Fitting a nanobody to a Paracholeplasma phosphatase domain

A surface that mixes hydrophobic side chains, charges and exposed backbone poses a chemical problem: a binder must cover the greasy parts while compensating any polar group it takes away from water. Such a site, formed mostly by helices and loops, lies on the putative bipartite prolipoprotein diacylglyceryl transferase and phosphatase domain protein of Paracholeplasma. Every structure and every verdict on binding here came from computation, not experiment.

The target, possibly a single domain of that protein: MIDTVLFDLDGTLVDTNELIIDTVDHVFKTHLKQHQLEREDYIKFIGPTLRESFLNYAKSEAEIDYLIKAYKEKNLELHDHYVKAFEGASLLLSELKKEGYQLAIVSSKMNHMVRRGLAVTNLISFFDVIIGSDDVIKHKPDKEPILKALSFFKEVKKAIYVGDHPNDIMAAKNANIMSCGMNYSLHKEALLKANADFYIDSLIQLKEVLQHV

The starting nanobody: EVQLVESGGGLVQPGGSLRLSCAASGFVFMFYIMSWVRQAPGKGLEWIGRIEGTGGKKYNPSLESLVTISRDNSKNTLYLQMNSLRAEDTATYYCARELLTNLGGGGSYYMDVWGQGTTVTVSS

Structure prediction before any mutation:
Amino acid sequence: MIDTVLFDLDGTLVDTNELIIDTVDHVFKTHLKQHQLEREDYIKFIGPTLRESFLNYAKSEAEIDYLIKAYKEKNLELHDHYVKAFEGASLLLSELKKEGYQLAIVSSKMNHMVRRGLAVTNLISFFDVIIGSDDVIKHKPDKEPILKALSFFKEVKKAIYVGDHPNDIMAAKNANIMSCGMNYSLHKEALLKANADFYIDSLIQLKEVLQHV
Amino acid sequence: EVQLVESGGGLVQPGGSLRLSCAASGFVFMFYIMSWVRQAPGKGLEWIGRIEGTGGKKYNPSLESLVTISRDNSKNTLYLQMNSLRAEDTATYYCARELLTNLGGGGSYYMDVWGQGTTVTVSS
Repeated sequence: MIDTVLFDLDGTLVDTNELIIDTVDHVFKTHLKQHQLEREDYIKFIGPTLRESFLNYAKSEAEIDYLIKAYKEKNLELHDHYVKAFEGASLLLSELKKEGYQLAIVSSKMNHMVRRGLAVTNLISFFDVIIGSDDVIKHKPDKEPILKALSFFKEVKKAIYVGDHPNDIMAAKNANIMSCGMNYSLHKEALLKANADFYIDSLIQLKEVLQHV
Repeated sequence: EVQLVESGGGLVQPGGSLRLSCAASGFVFMFYIMSWVRQAPGKGLEWIGRIEGTGGKKYNPSLESLVTISRDNSKNTLYLQMNSLRAEDTATYYCARELLTNLGGGGSYYMDVWGQGTTVTVSS
């Protein structure tokens, strides 16, 4: 039976989509006013790098660098007001903790920002271990972040990694643990091609997966 | 139960080489950091180094040129290769499993399971 559950943060437990959309909207209204973009245009900024996304709107590399800096400053300003847990996150984690599951975060984001997102959404107390990008040398899809998290637990019989990006699934495979993909992923097509062991539509469905494996 | 069993110790002449093995059982070997520690007669414990499940290694700087730690995750076995052995390398050699207790800069590790040790004697 699975006794250890590891989660990605962004796109899995916390929804950062509105944060990105409103950050991009601010950058355009402040620095690129000649462009009249709609929400669906802003959604296209979710996925590609900031550099790739601003390439079509900037006249030089210097302007792209400036826009990225403006984006990052506004994103940090908005972070705490916008970052929200996906539905069922708190309920799921509370029930798993009550049932004695060992819980960890494994994220490609800097540890202090992971902790900030967890604190804002009142999820931080559920996690025994938090691994950010600065806690490892090699990043997902490498197995190192997952194995680093598992090294804190005295006994791990069977583990599952829950994520929303193909790199999450591949990291789990490389670590010889099970994987679960979230169907609400912005990367759903690539996520499906990564062949996770399970795919679920909502976080609370994870309990049923844990009971049947 | 979690068990670590060292082997490969014995008598070796100065300048010789020796490879120690540590067989692990009762846990998923790849998930855990493994280490070697030695204790010369009448001395305290001396950390030799550690190896992560990924193969990443760190050594005691004073021993780094003399030893190589490796692991075979498919055989649940940890290895210590020692070369150019000297009389001062005479010790009981232990393998241990390490758990992380803190991610901080100095690294906080705790050896929660130890083997019984294997004795290496370097003598003419």

Numbering is sequential along each chain and follows no antibody scheme. At the start, the binder's CDR1 laid M30 and F31 against a hydrophobic patch around target L147, CDR2 faced target K143 and E144, and CDR3 lay around target F152. Each step made one mutation in the parent sequence, meaning the best design up to that point.

1. G53A added a methyl group to a CDR2 glycine that only grazed target K143 and L147. Predicted affinity was essentially unchanged, so the parent sequence was kept. The alanine rested against target L147, but binder M30 lost target A175 and binder L103 lost target K148, which may have cancelled the gain.

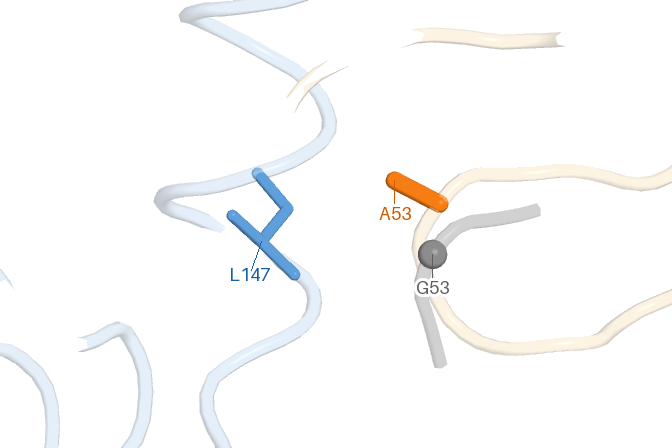
G53A beside target L147, with the old residue in gray, the new side chain in orange and the target in blue. The close-ups each come from a single predicted structure, whose polar contacts are dashed; the description keeps to bonds found in a majority of the models.

2. L99W put tryptophan in place of a CDR3 leucine that leaned on target K154. The variant ranked far lower and was dropped. It could not be placed reliably on the target, perhaps because the indole ring needed more room than this position offered.

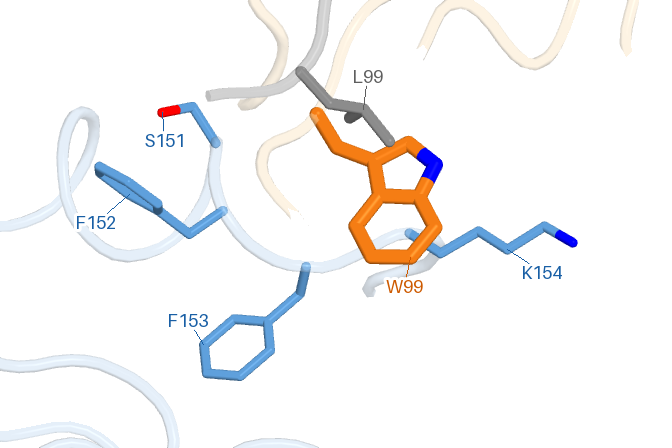
L99W with target S151, F152, F153 and K154.

3. T54A trimmed a CDR2 threonine that lay against target K143 and E144. Predicted affinity rose sharply, and the variant became the parent sequence. Alanine kept those contacts, while binder I33 gained one with target S151. Removing the branched, hydroxyl-bearing side chain may have let the binder settle closer or reduced the cost of shedding water.

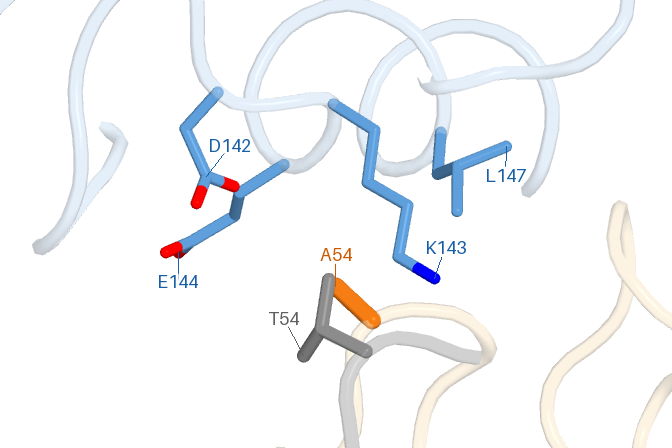
T54A with target D142, K143, E144 and L147.

4. Y32Q replaced a CDR1 tyrosine that hydrogen-bonded to the backbone of target loop residues F153, K154 and V156. This design was predicted to bind far worse and was set aside. Glutamine kept only the bond to F153, and binder L100 lost its hold on target K148 and S151, including a backbone hydrogen bond. The shorter, neutral side chain probably engaged the loop too weakly to keep the neighboring contacts aligned.

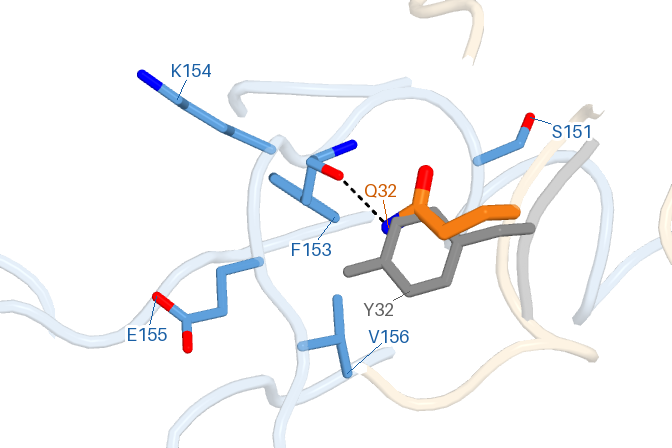
Y32Q with target S151 and the loop from F153 to V156.

5. L99I exchanged the CDR3 leucine touching target K154 for its isomer. The ranking hardly moved, and leucine stayed. Isoleucine met target F152 instead, while binder L100 lost target K148, apparently a rearrangement with no net benefit.

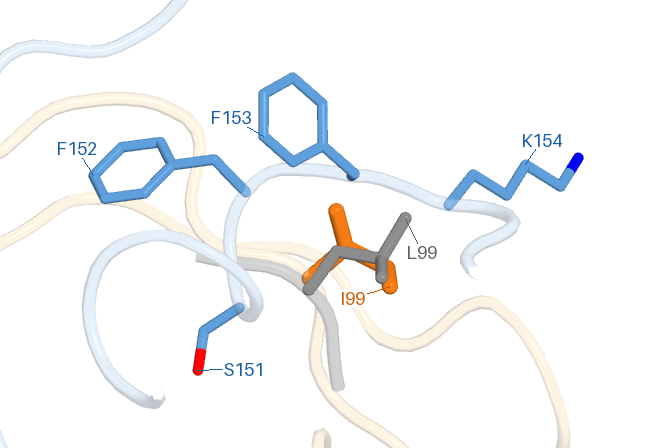
L99I beside target S151 through K154.

6. L103Y introduced tyrosine where a CDR3 leucine nestled against target I131, D135 and F152. Predicted affinity fell steeply, so the mutation was rejected. Tyrosine made no consistent contact, binder R97 lost its hydrogen bond to the backbone of target K154, and binder L100 lost target K148. The long, rigid ring likely did not fit the space that leucine had filled.

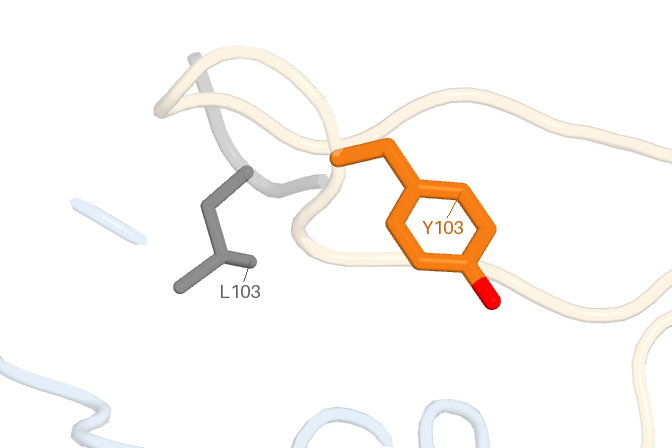
L103Y with the old binder laid onto the new pose and no target residue near enough to draw.

7. Y32D placed an acid at the CDR1 position whose tyrosine bonded to the backbone of target F153, K154 and V156. The design ranked far lower and went no further. No dependable binding geometry emerged. Aspartate is short and, when charged, cannot donate a hydrogen bond, so it was plausibly a poor partner for backbone carbonyls.

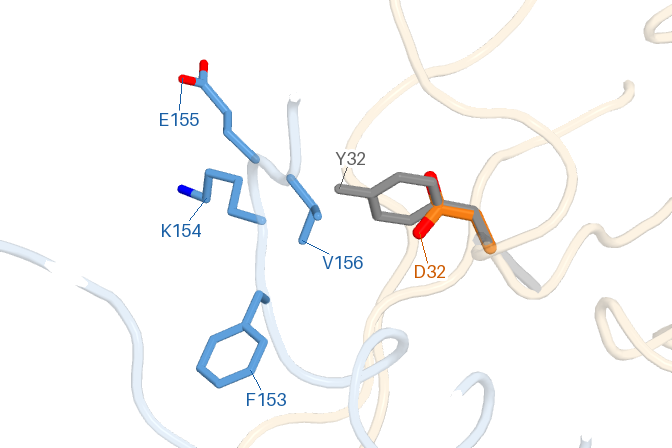
The Y32D variant laid onto the earlier design's pose, with target F153 through V156.

8. L103I moved the branch point of the CDR3 leucine that contacted target I131, D135 and F152. Predicted affinity fell, and the parent sequence stood. Isoleucine still reached I131 and F152 but not D135, and binder L100 no longer lay snugly against target S151. Because the isomers are similarly hydrophobic, shape was the likely cause.

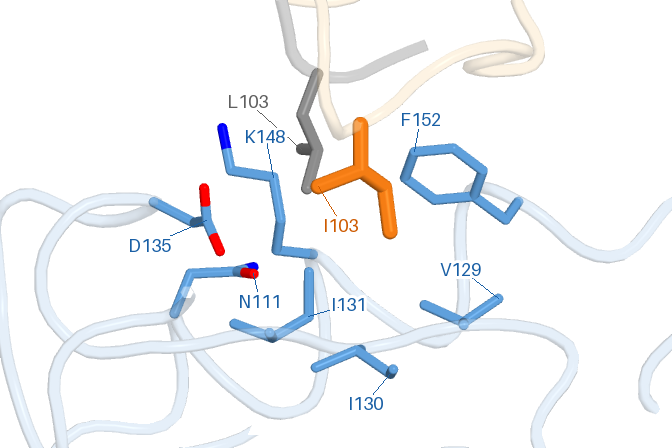
L103I among target residues including N111, I131, D135, K148 and F152.

9. Y32K substituted lysine for the CDR1 tyrosine that hydrogen-bonded to the backbone of target F153, K154 and V156. The variant was predicted to bind better and became the parent sequence, carrying T54A with it. Lysine retained the bonds to F153 and K154. Binder R97 gained a salt bridge with target E155 and binder L99 reached target F153, although binder D112 came near the like-charged E155 and binder L100 lost target K148. A long, positively charged donor may have suited the loop's carbonyls in a way that glutamine and aspartate did not.

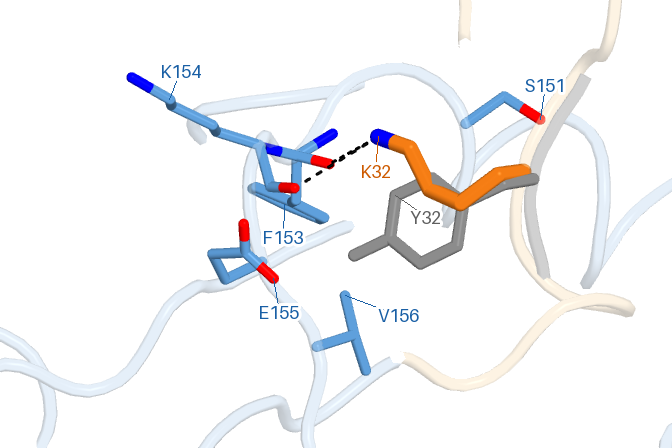
Y32K with target S151, F153, K154, E155 and V156.

10. I33H brought an imidazole ring to the CDR1 position where isoleucine rested on target S151. It ranked lower, so isoleucine was retained. Histidine still touched S151, and the only other change removed the close approach of binder D112 to target E155. These contacts did not explain the decline.

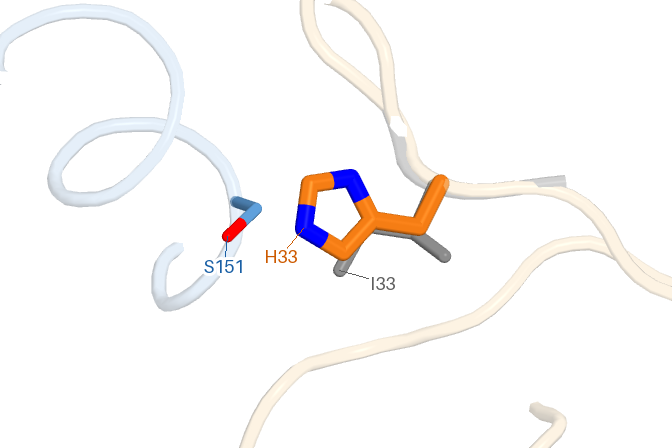
I33H beside target S151.

11. E52D shortened a CDR2 glutamate that formed a salt bridge with target K148 while sitting near the like-charged target E144. Predicted affinity fell by a large margin, and the variant was discarded. Aspartate found no stable partner on the target. Binder M30 picked up target K143, but binder L100 lost its backbone bond to target S151 and binder L103 lost target D135. With the charge conserved, the likely problem was insufficient reach toward K148.

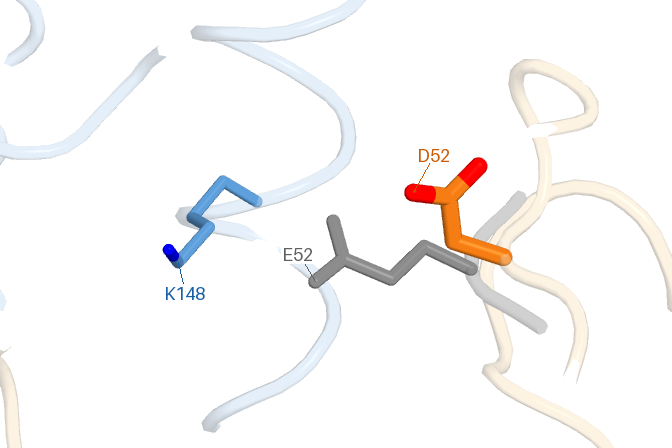
E52D beside target K148.

12. E52W swapped the same glutamate, paired with target K148 and close to target E144, for a large neutral ring. The result was predicted to bind far worse, leaving glutamate in place. The complex took on no trustworthy arrangement. Any relief from repulsion was probably outweighed by the missing salt bridge, the added bulk or both.

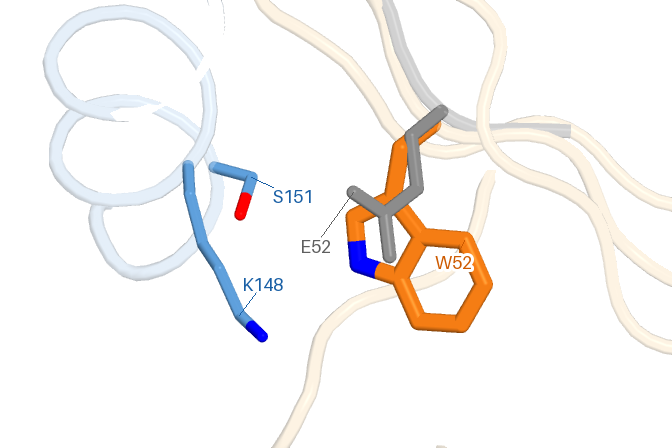
E52W with target K148 and S151.

13. L99I was made in the parent sequence containing K32, where the CDR3 leucine touched target F152, F153 and K154. Predicted affinity rose, and the mutation was carried forward. Isoleucine only brushed target S151 through K154, yet binder L100 regained target K148 and binder D112 was no longer close to target E155. The benefit therefore seemed indirect, and the neutral result of step 5 suggested that it depended on Y32K.

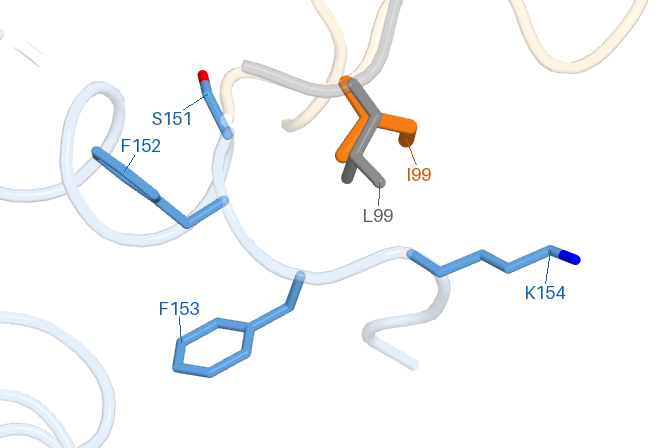
L99I with target S151, F152, F153 and K154.

14. L100I altered a CDR3 leucine that pressed against target K148, S151 and F152 and shared a backbone-to-backbone hydrogen bond with S151. The design ranked far lower and was not kept. Isoleucine held only F152, binder L103 lost target D135 and K148, and binder D112 again approached target E155. Branching next to the main chain may have pushed this stretch of CDR3 away from the target helix.

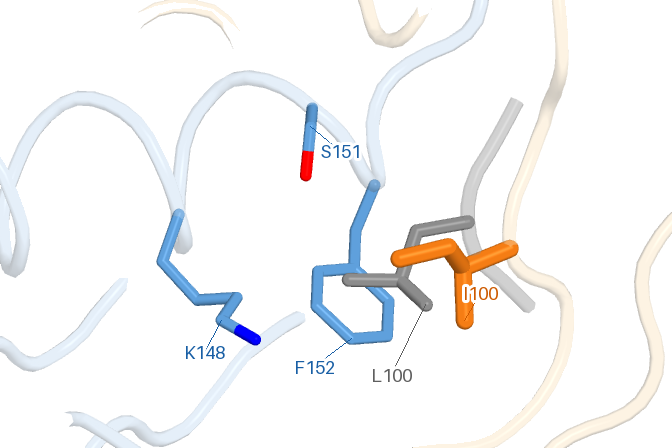
L100I with target K148, S151 and F152.

15. G53Y installed an aromatic side chain on the CDR2 glycine that lightly touched target K143 and L147. Predicted affinity fell sharply, and glycine remained. No convincing placement on the target was found. Since alanine had been tolerated, there was probably room for a methyl group but not for a ring.

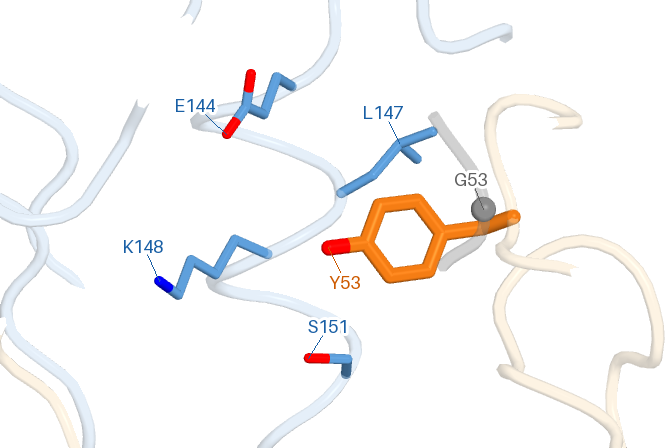
G53Y with target E144, L147, K148 and S151.

The best design overall combined T54A, Y32K and L99I. It ranked far higher than the starting nanobody, and its interface was modelled with confidence.

Its sequence: EVQLVESGGGLVQPGGSLRLSCAASGFVFMFKIMSWVRQAPGKGLEWIGRIEGAGGKKYNPSLESLVTISRDNSKNTLYLQMNSLRAEDTATYYCAREILTNLGGGGSYYMDVWGQGTTVTVSS

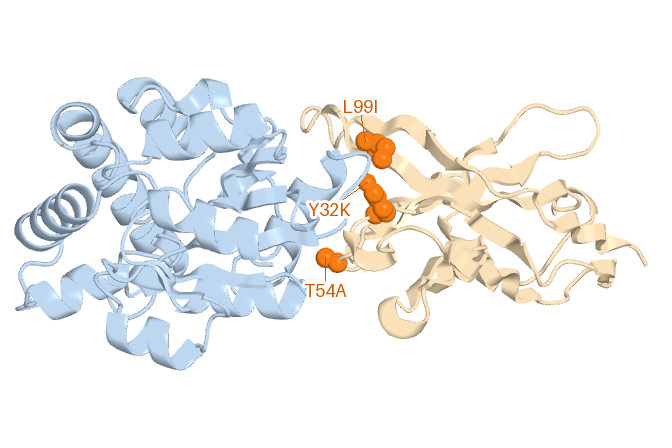
The whole final complex, with the target in pale blue, the binder in pale orange and the side chains changed by Y32K, T54A and L99I as orange spheres.

For this target, the predictions favored closely fitted hydrophobic side chains supported by polar ones with enough reach. In CDR3, binder L100 and L103 covered target I131, D135, K148, S151 and F152, and even isoleucine was a poorer substitute at either position. In CDR1, binder M30 and F31 covered target L147, L150, V156 and A175 through I177, though neither was varied. Binder position 33 preferred isoleucine to histidine against target S151.

The favored polar contacts came from a long hydrogen-bond donor at binder position 32, with lysine the best of those tried, facing the backbone of target F153 and K154, and from binder E52 reaching target K148. Binder R97, also never varied, engaged target K154 and E155. Small residues suited binder positions 53 and 54, and isoleucine at 99 helped only once K32 was present. The predictions argued against short polar side chains at binder positions 32 and 52, branching near the backbone at 100 and 103, and large aromatic rings at 52, 53, 99 and 103.